Engineer: The target is deoxyuridine 5'-triphosphate nucleotidohydrolase from Sitophilus oryzae, an enzyme that hydrolyses dUTP. What is the site like?

Analyst: It is a surface of strands and loops, met mainly by the second and third helices of a 94-residue minibinder. Every structure and binding outcome here is computed, not measured.

Engineer: The target sequence is MEQEQVPILKYNKIVSHAFEPTKGSLRAAGYDLKSLLNTIVPAKGKATIPTGIKLELPKNCYGRIAPRSGLAVNHFIDVGAGVIDEDYRGEIKVVLFNHSDEDFHVQIGDRVAQIICERIFCPLLQEEEKSISNTERGEDGFGSTGK

The starting binder, our first reference, is GNKFKDLVIKIFEFLFDLILEIAKNTKNPKAKKLAISYYKYFKSFVEFVKNLNLGDEDIVYLFTQFLETFENFLNQIKKYEDEDYDYFDYFFDQ

Predicted complex (target, then binder):
């Protein structure tokens, strides 16, 4: 008899004062990642924020570093380079872009992003010598299906 | 050990003096504001590190993060100074 298993996201602290990733609620999509140091994301600029955390992702997923909605809405903070491959074992760093005209201040322990474990297929790539199969959408994009 | 940590802290303090010199010498208001903010944050971070009982490996790791943050600061200062190219030329004491 097989038992259903909840996947486990494992983590290490690179330094003992690094912060455990936390969820805002039991059913939250991601774990909040916290800044290891004080820094600034300059107006119209970027910064890479160390977390002091390494992760072991569950099998068959990648880690998506996603913006926190409050930071996006209130401070125009966006996340760059947010794909963490399943086999990555380096430090989790958060690239933040600041689209506003005001410097964004980061304090040690601030929640700067979240990480979501997203299931994916990792397909093999194969070239097709003939045309790709047709669909009703065909070459139509941008919501203009021919109905 | 404590001697290695003390040496690293002295290097941090030298870099503080460089940040203050940038703040004093820049005519670009954005660069000045940024330099003052980085000075305060780096000073606070060093005080935080002084109060931790860290091994040498942890000190090296944290020093590396500091240097990367410092490099980002310098790049941003240069970006702001490039908005005012005439001021940047003045640095060479023409």
């Amino acid at each position: 008899m097989e038992q259903e298993q909840v996947p486990i996201l494992k983590y290490n602290k690179i330094v003992s004062h690094a912060f455990e990733p936390t969820k805002g609620s039991l059913r939250a999509a991601g774990y909040d990642l916290k800044s290891l140091l004080n820094t600034i994301v300059p107006a119209k600029g970027k910064a890479t924020i160390p977390t002091g955390i390494k992760l072991e992702l569950p099998k068959n997923c990648y880690g998506r570093i996603a913006p926190r909605s409050g930071l996006a809405v209130n401070h125009f903070i966006d996340v760059g380079a947010g794909v963490i491959d399943e086999d990555y074992r380096g430090e989790i760093k958060v690239v933040l872009f600041n689209h506003s005209d005001e410097d964004f201040h980061v304090q040690i322990g601030d929640r700067v992003a979240q990480i979501i474990c997203e299931r994916i297929f990792c397909p093999l790539l194969q070239e097709e010598e003939k045309s790709i199969s047709n669909t009703e959408r065909g070459e139509d994009g941008f919501g203009s299906t021919g109905k | 050990g404590n001697k290695f940590k003390d040496l690293v802290i002295k290097i941090f303090e030298f870099l503080f003096d460089l940040i203050l010199e940038i703040a004093k010498n820049t005519k670009n208001p954005k660069a000045k504001k940024l330099a003052i903010s980085y000075y305060k944050y780096f000073k606070s971070f060093v005080e935080f590190v002084k109060n931790l009982n860290l091994g040498d490996e942890d000190i090296v790791y944290l020093f590396t993060q500091f240097l990367e943050t410092f490099e980002n600061f310098l790049n941003q200062i240069k970006k702001y100074e490039d908005e005012d190219y005439d001021y940047f030329d003045y640095f060479f004491d023409q």

What do the replacements K79E and Y80Q do to the interaction? Binder K79 hydrogen-bonds to the target's K44 backbone, while Y80 grazes target P42, A43 and D103.

Analyst: They are predicted to loosen it greatly, leaving no reliable pose. Either could be responsible.

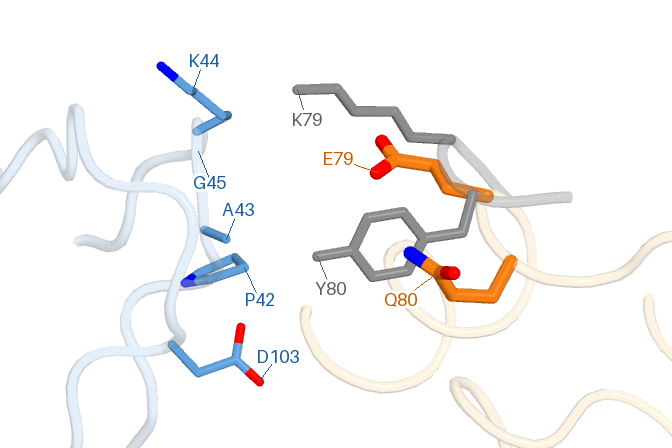
K79E and Y80Q near target P42, K44 and D103, with old side chains gray, new ones orange and target residues blue. Here and below, any dashes link polar atoms that lie close in one sampled model; the description keeps to bonds found in a majority of the models.

Engineer: How does Y41F, D58E, F66Y and D82K fare? Y41 lies against target N38, T39 and I40 and hydrogen-bonds to H105 and Q107. D58 touches target V15; the others make no lasting contact.

Analyst: Worse, in the prediction. E58 reaches the target's S16 backbone and Y66 meets L37, but F41, lacking a hydroxyl, loses both hydrogen bonds, which may outweigh those gains.

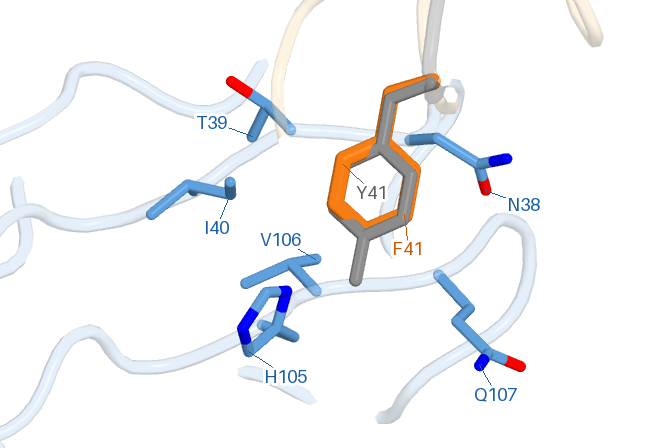
Y41F beside target N38, I40, H105 and Q107.

Engineer: L34M with F48L: good idea or bad? L34 rests on target I40, and F48 on target H17.

Analyst: Bad; predicted binding drops. M34 adds target P42, but L48 only brushes H17, and hydrogen bonds to target K93 and K46 disappear. The helices may sit differently.

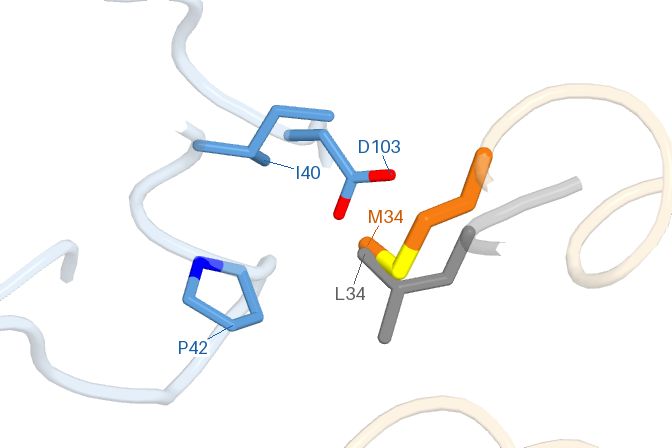
L34M near target I40, P42 and D103.

Engineer: True or false: Y38M, Y41F, N53D and Y80Q would outperform the reference. Y38 contacts target I40 and bonds to its backbone, Y41 and Y80 sit as before, and loop residue N53 has no steady partner.

Analyst: False. It is predicted to underperform badly, with no trustworthy pose. Losing three tyrosines together may remove too much packing and hydrogen bonding.

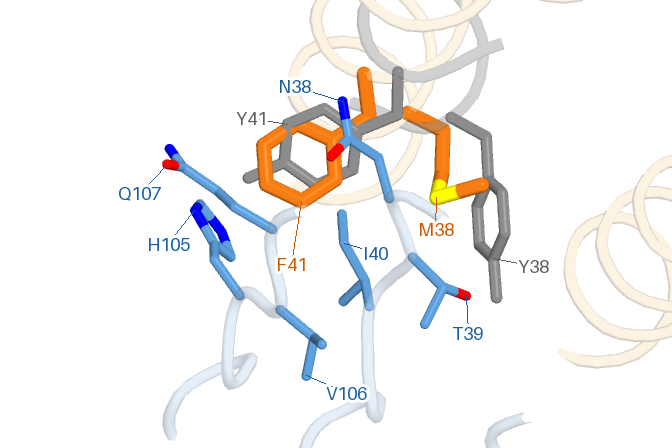
Y38M and Y41F beside target T39, I40 and H105.

Engineer: Would L34V, F45Y, D58Y and Q76G destabilise the complex? The old residues touch target I40, L37 (faintly), V15 and P42, respectively.

Analyst: Yes, severely, according to the prediction. Without a dependable pose, contacts cannot explain why.

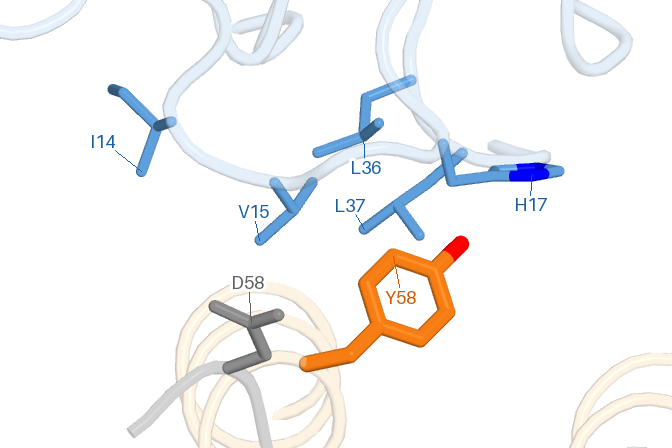
D58Y near target I14, V15 and H17.

Engineer: S37Y with Y41Q: tighter, looser or the same? S37 touches target I40, and Y41 spans target N38 to I40, H105 and Q107.

Analyst: Much looser, as modelled, with no convincing pose. Tyrosine may crowd position 37, or glutamine may poorly replace the ring at 41.

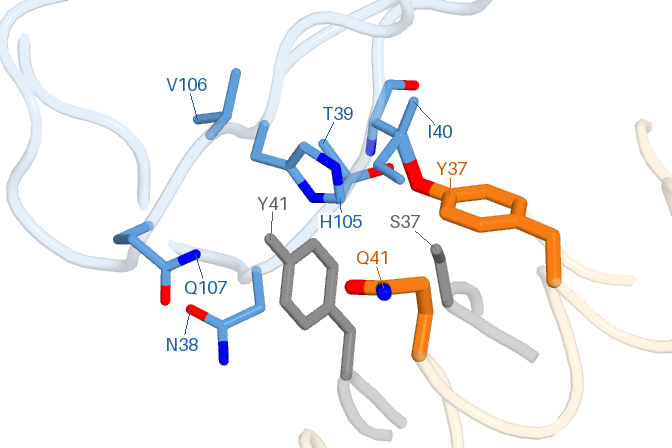
S37Y and Y41Q beside target I40, H105 and Q107.

Engineer: What do S37D and N72Q do? S37 touches target I40, and N72 hydrogen-bonds to the target's K46 backbone.

Analyst: They tighten the predicted interaction, and this variant becomes the reference. D37 adds contact with target H105, despite the like charge of D103 nearby. The longer Q72 lies against target T48 and bonds to its backbone. Either gain could matter.

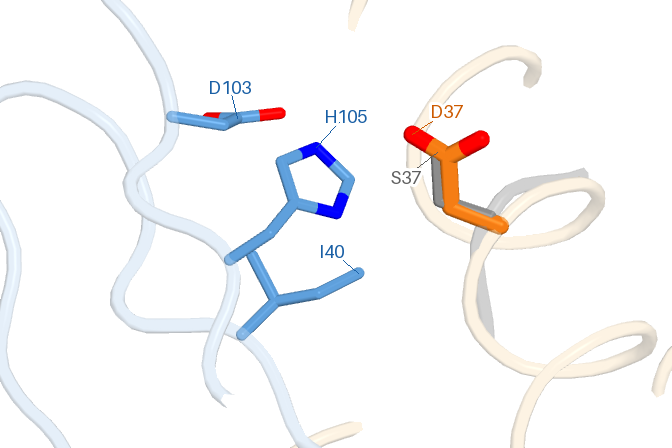
S37D among target I40, D103 and H105.

Engineer: How does Y41F with K79R compare? Y41 still bonds to target H105 and Q107, while K79 now has no steady partner.

Analyst: It is predicted to fare worse. F41 packs broadly and its backbone bonds to target N38, while R79 only skims K44. The missing hydroxyl bonds may again be a cost.

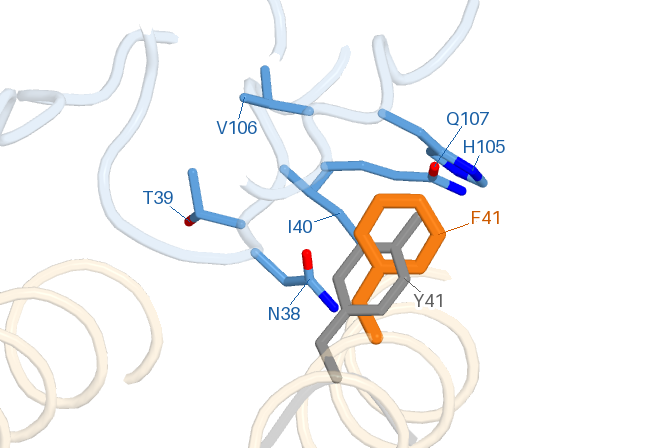
Y41F near target N38, H105, V106 and Q107.

Engineer: Is F45N with D58E a good idea? F45 leans on target L37, and D58 on target V15.

Analyst: Yes, predicted affinity rises, making this the reference. N45 bonds to the target's N38 backbone, E58 to the S16 backbone, and binder S44 to N38. These polar links apparently outweigh the contacts that binder D37 and Y38 lose with target I40.

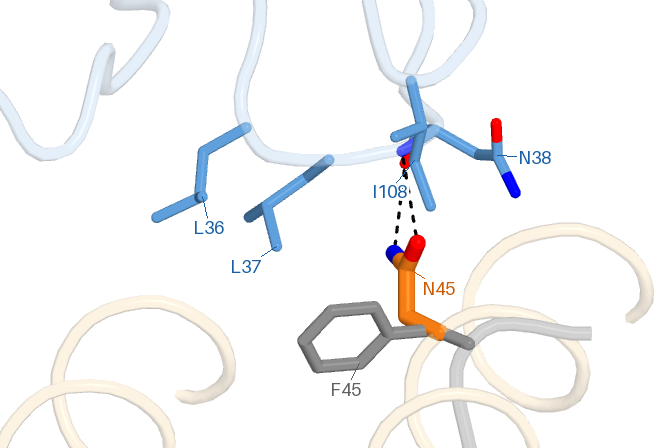
F45N beside target L36, L37 and N38.

Engineer: True or false: K33R, L52F, E58F and Q72L would beat the reference. K33 forms a salt bridge with target D103, L52 touches H17, and E58 and Q72 bond to the S16 and T48 backbones.

Analyst: False; it is predicted to fall far short, with no reliable pose. Phenylalanine and leucine side chains cannot make those hydrogen bonds, a plausible cause.

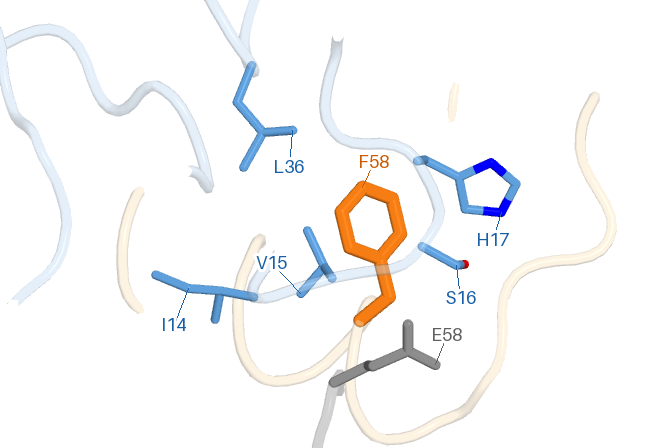
E58F near target V15, S16 and H17.

Engineer: Would L52F, E58Q, Q65Y and E68L destabilise the complex? L52 and E58 sit as before. Q65 touches target P50 and hydrogen-bonds to K93, which forms a salt bridge with binder E68.

Analyst: Yes, markedly, in the model. F52 keeps target H17, Q58 bonds to the I14 backbone, and Y65 meets L37 and P50. But both links to K93 vanish, as does binder Q72's bond to T48. Stripping a lysine of its polar partners is probably costly.

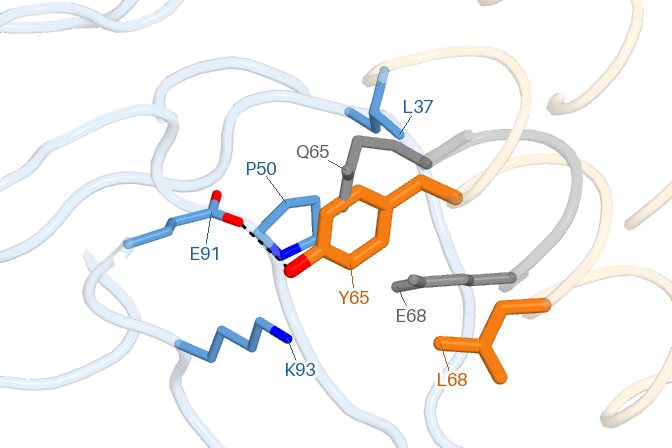
Q65Y and E68L near target P50, E91 and K93.

Engineer: Your verdict on Y41F, S44Q, F66Y and Q76G? Y41 still packs widely and bonds to target H105, S44 bonds to N38, F66 touches L37, and Q76 touches P42.

Analyst: Tighter, by prediction, so this is the new reference. F41 adds packing on target Q107, Q44 and Y66 keep their partners, and G76 scarcely reaches P42. Binder D37 now bonds to H105, perhaps compensating for the hydroxyl whose loss accompanied earlier setbacks. Binder T69 and Q72 gain target T39 and A47. No single replacement can take the credit.

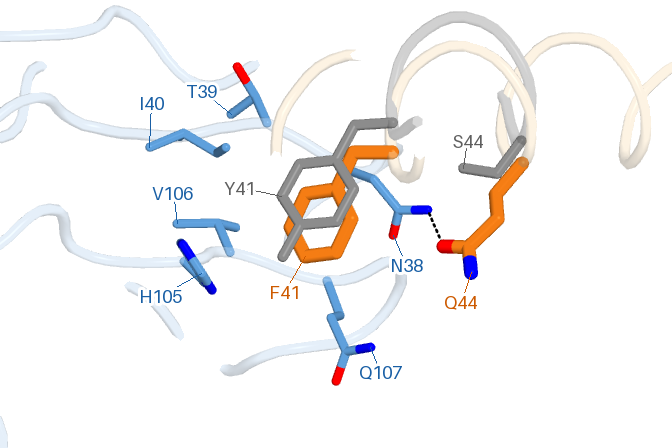
Y41F and S44Q beside target N38, H105 and Q107.

Engineer: What do Q44T, E58M, K79T and Y80N do? Q44 and E58 bond to target N38 and S16. K79 and Y80 now both bond to the A43 backbone, with K79 touching K44, and Y80 covering P42 and bonding to D103.

Analyst: They greatly loosen the predicted interaction. T44 hardly reaches N38, M58 keeps only V15, and T79 and N80 lose steady contact. Shorter or nonpolar side chains seem unable to sustain those bonds.

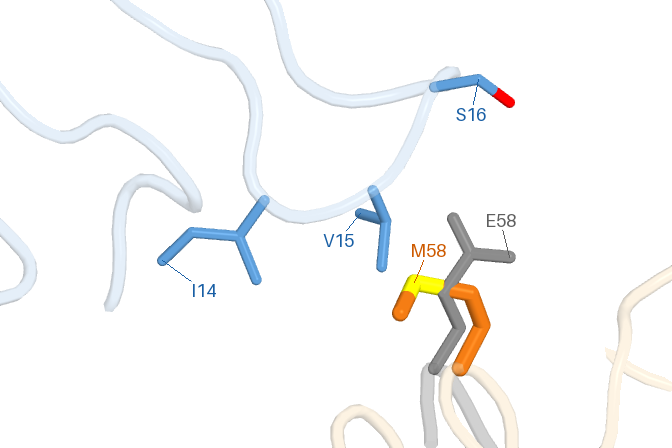
E58M near target I14, V15 and S16.

Engineer: How does L34E with F48Y fare? L34 rests on target I40, and F48 on H17 and I108.

Analyst: Far worse, as computed. Y48 keeps both partners, but E34 leaves I40 and sits near target D103, while binder Y80 loses A43. Lost hydrophobic packing plus charge repulsion is a likely explanation.

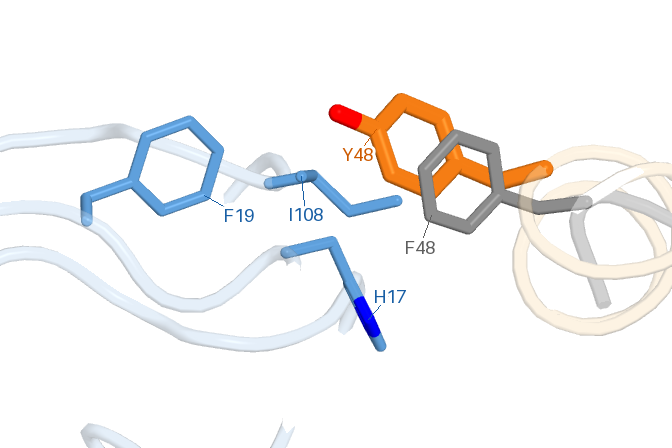
F48Y beside target H17, F19 and I108.

Engineer: K30E with Y80N: good or bad? K30 brushes target A43 and D101, while Y80 holds P42, A43 and D103.

Analyst: Bad; modelled binding drops. Neither new residue keeps a steady contact, and binder D37 loses target H105. Asparagine is probably too short to stand in for tyrosine, though E30 may contribute.

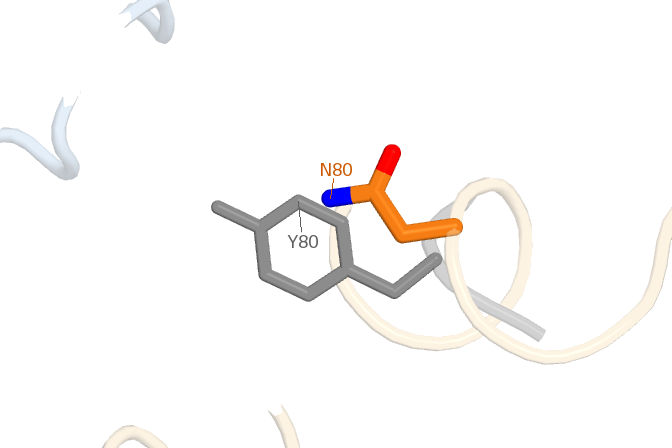
Y80N, with the old binder laid onto the new pose and no target residue close enough to draw.

Engineer: True or false: F48L with L52K would outperform the reference. Both old residues touch target H17, and F48 also touches I108.

Analyst: False, the two are predicted to roughly tie, so the reference stays. Both new residues reach H17, though I108 is lost. This edge seems tolerant, so the earlier setback with F48L may reflect L34M or the different background.

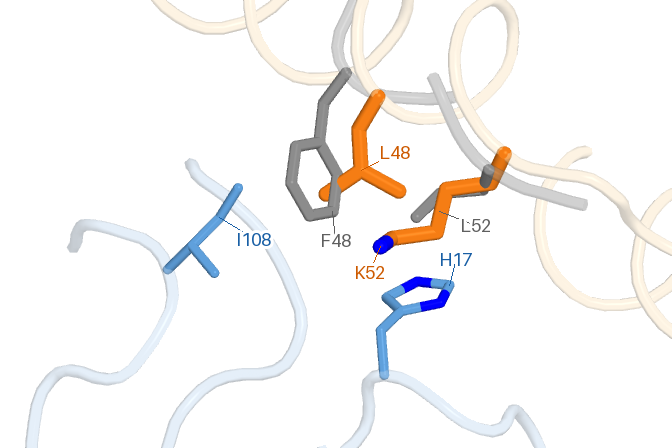
F48L and L52K near target H17 and I108.

Engineer: Which design is best overall?

Analyst: The reference carrying S37D, Y41F, S44Q, F45N, D58E, F66Y, N72Q and Q76G. It is predicted to bind far better than the start, with a confidently modelled interface. Its sequence is GNKFKDLVIKIFEFLFDLILEIAKNTKNPKAKKLAIDYYKFFKQNVEFVKNLNLGDEEIVYLFTQYLETFEQFLNGIKKYEDEDYDYFDYFFDQ

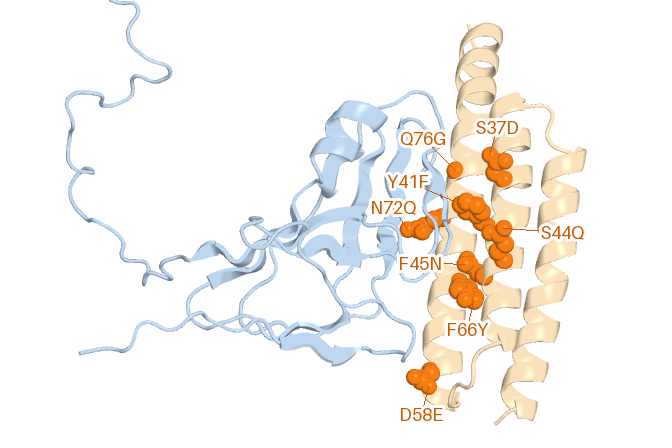
The final complex, with the target pale blue, the binder pale orange and side chains that differ from the start as orange spheres.

Engineer: What does this target want from a binder?

Analyst: The predictions favor hydrophobic packing surrounded by polar links, although the replacements always came in groups. For packing, they favor leucine at binder 34 against target I40, an aromatic ring at 41 across N38 to I40 and H105, and tyrosine at 80 over P42 and A43. Y61 stays untested against target I14, V15, L36 and E91.

For polar links, they favor binder D37 facing target H105, Q44 and N45 at N38, E58 and Q72 reaching the S16 and T48 backbones, and Q65 and E68 pairing with K93. Binder 48 and 52 look more forgiving.

They argue against shrinking Y80, making those polar positions hydrophobic, or putting an acid at 34 near target D103, even though one is accommodated at 37.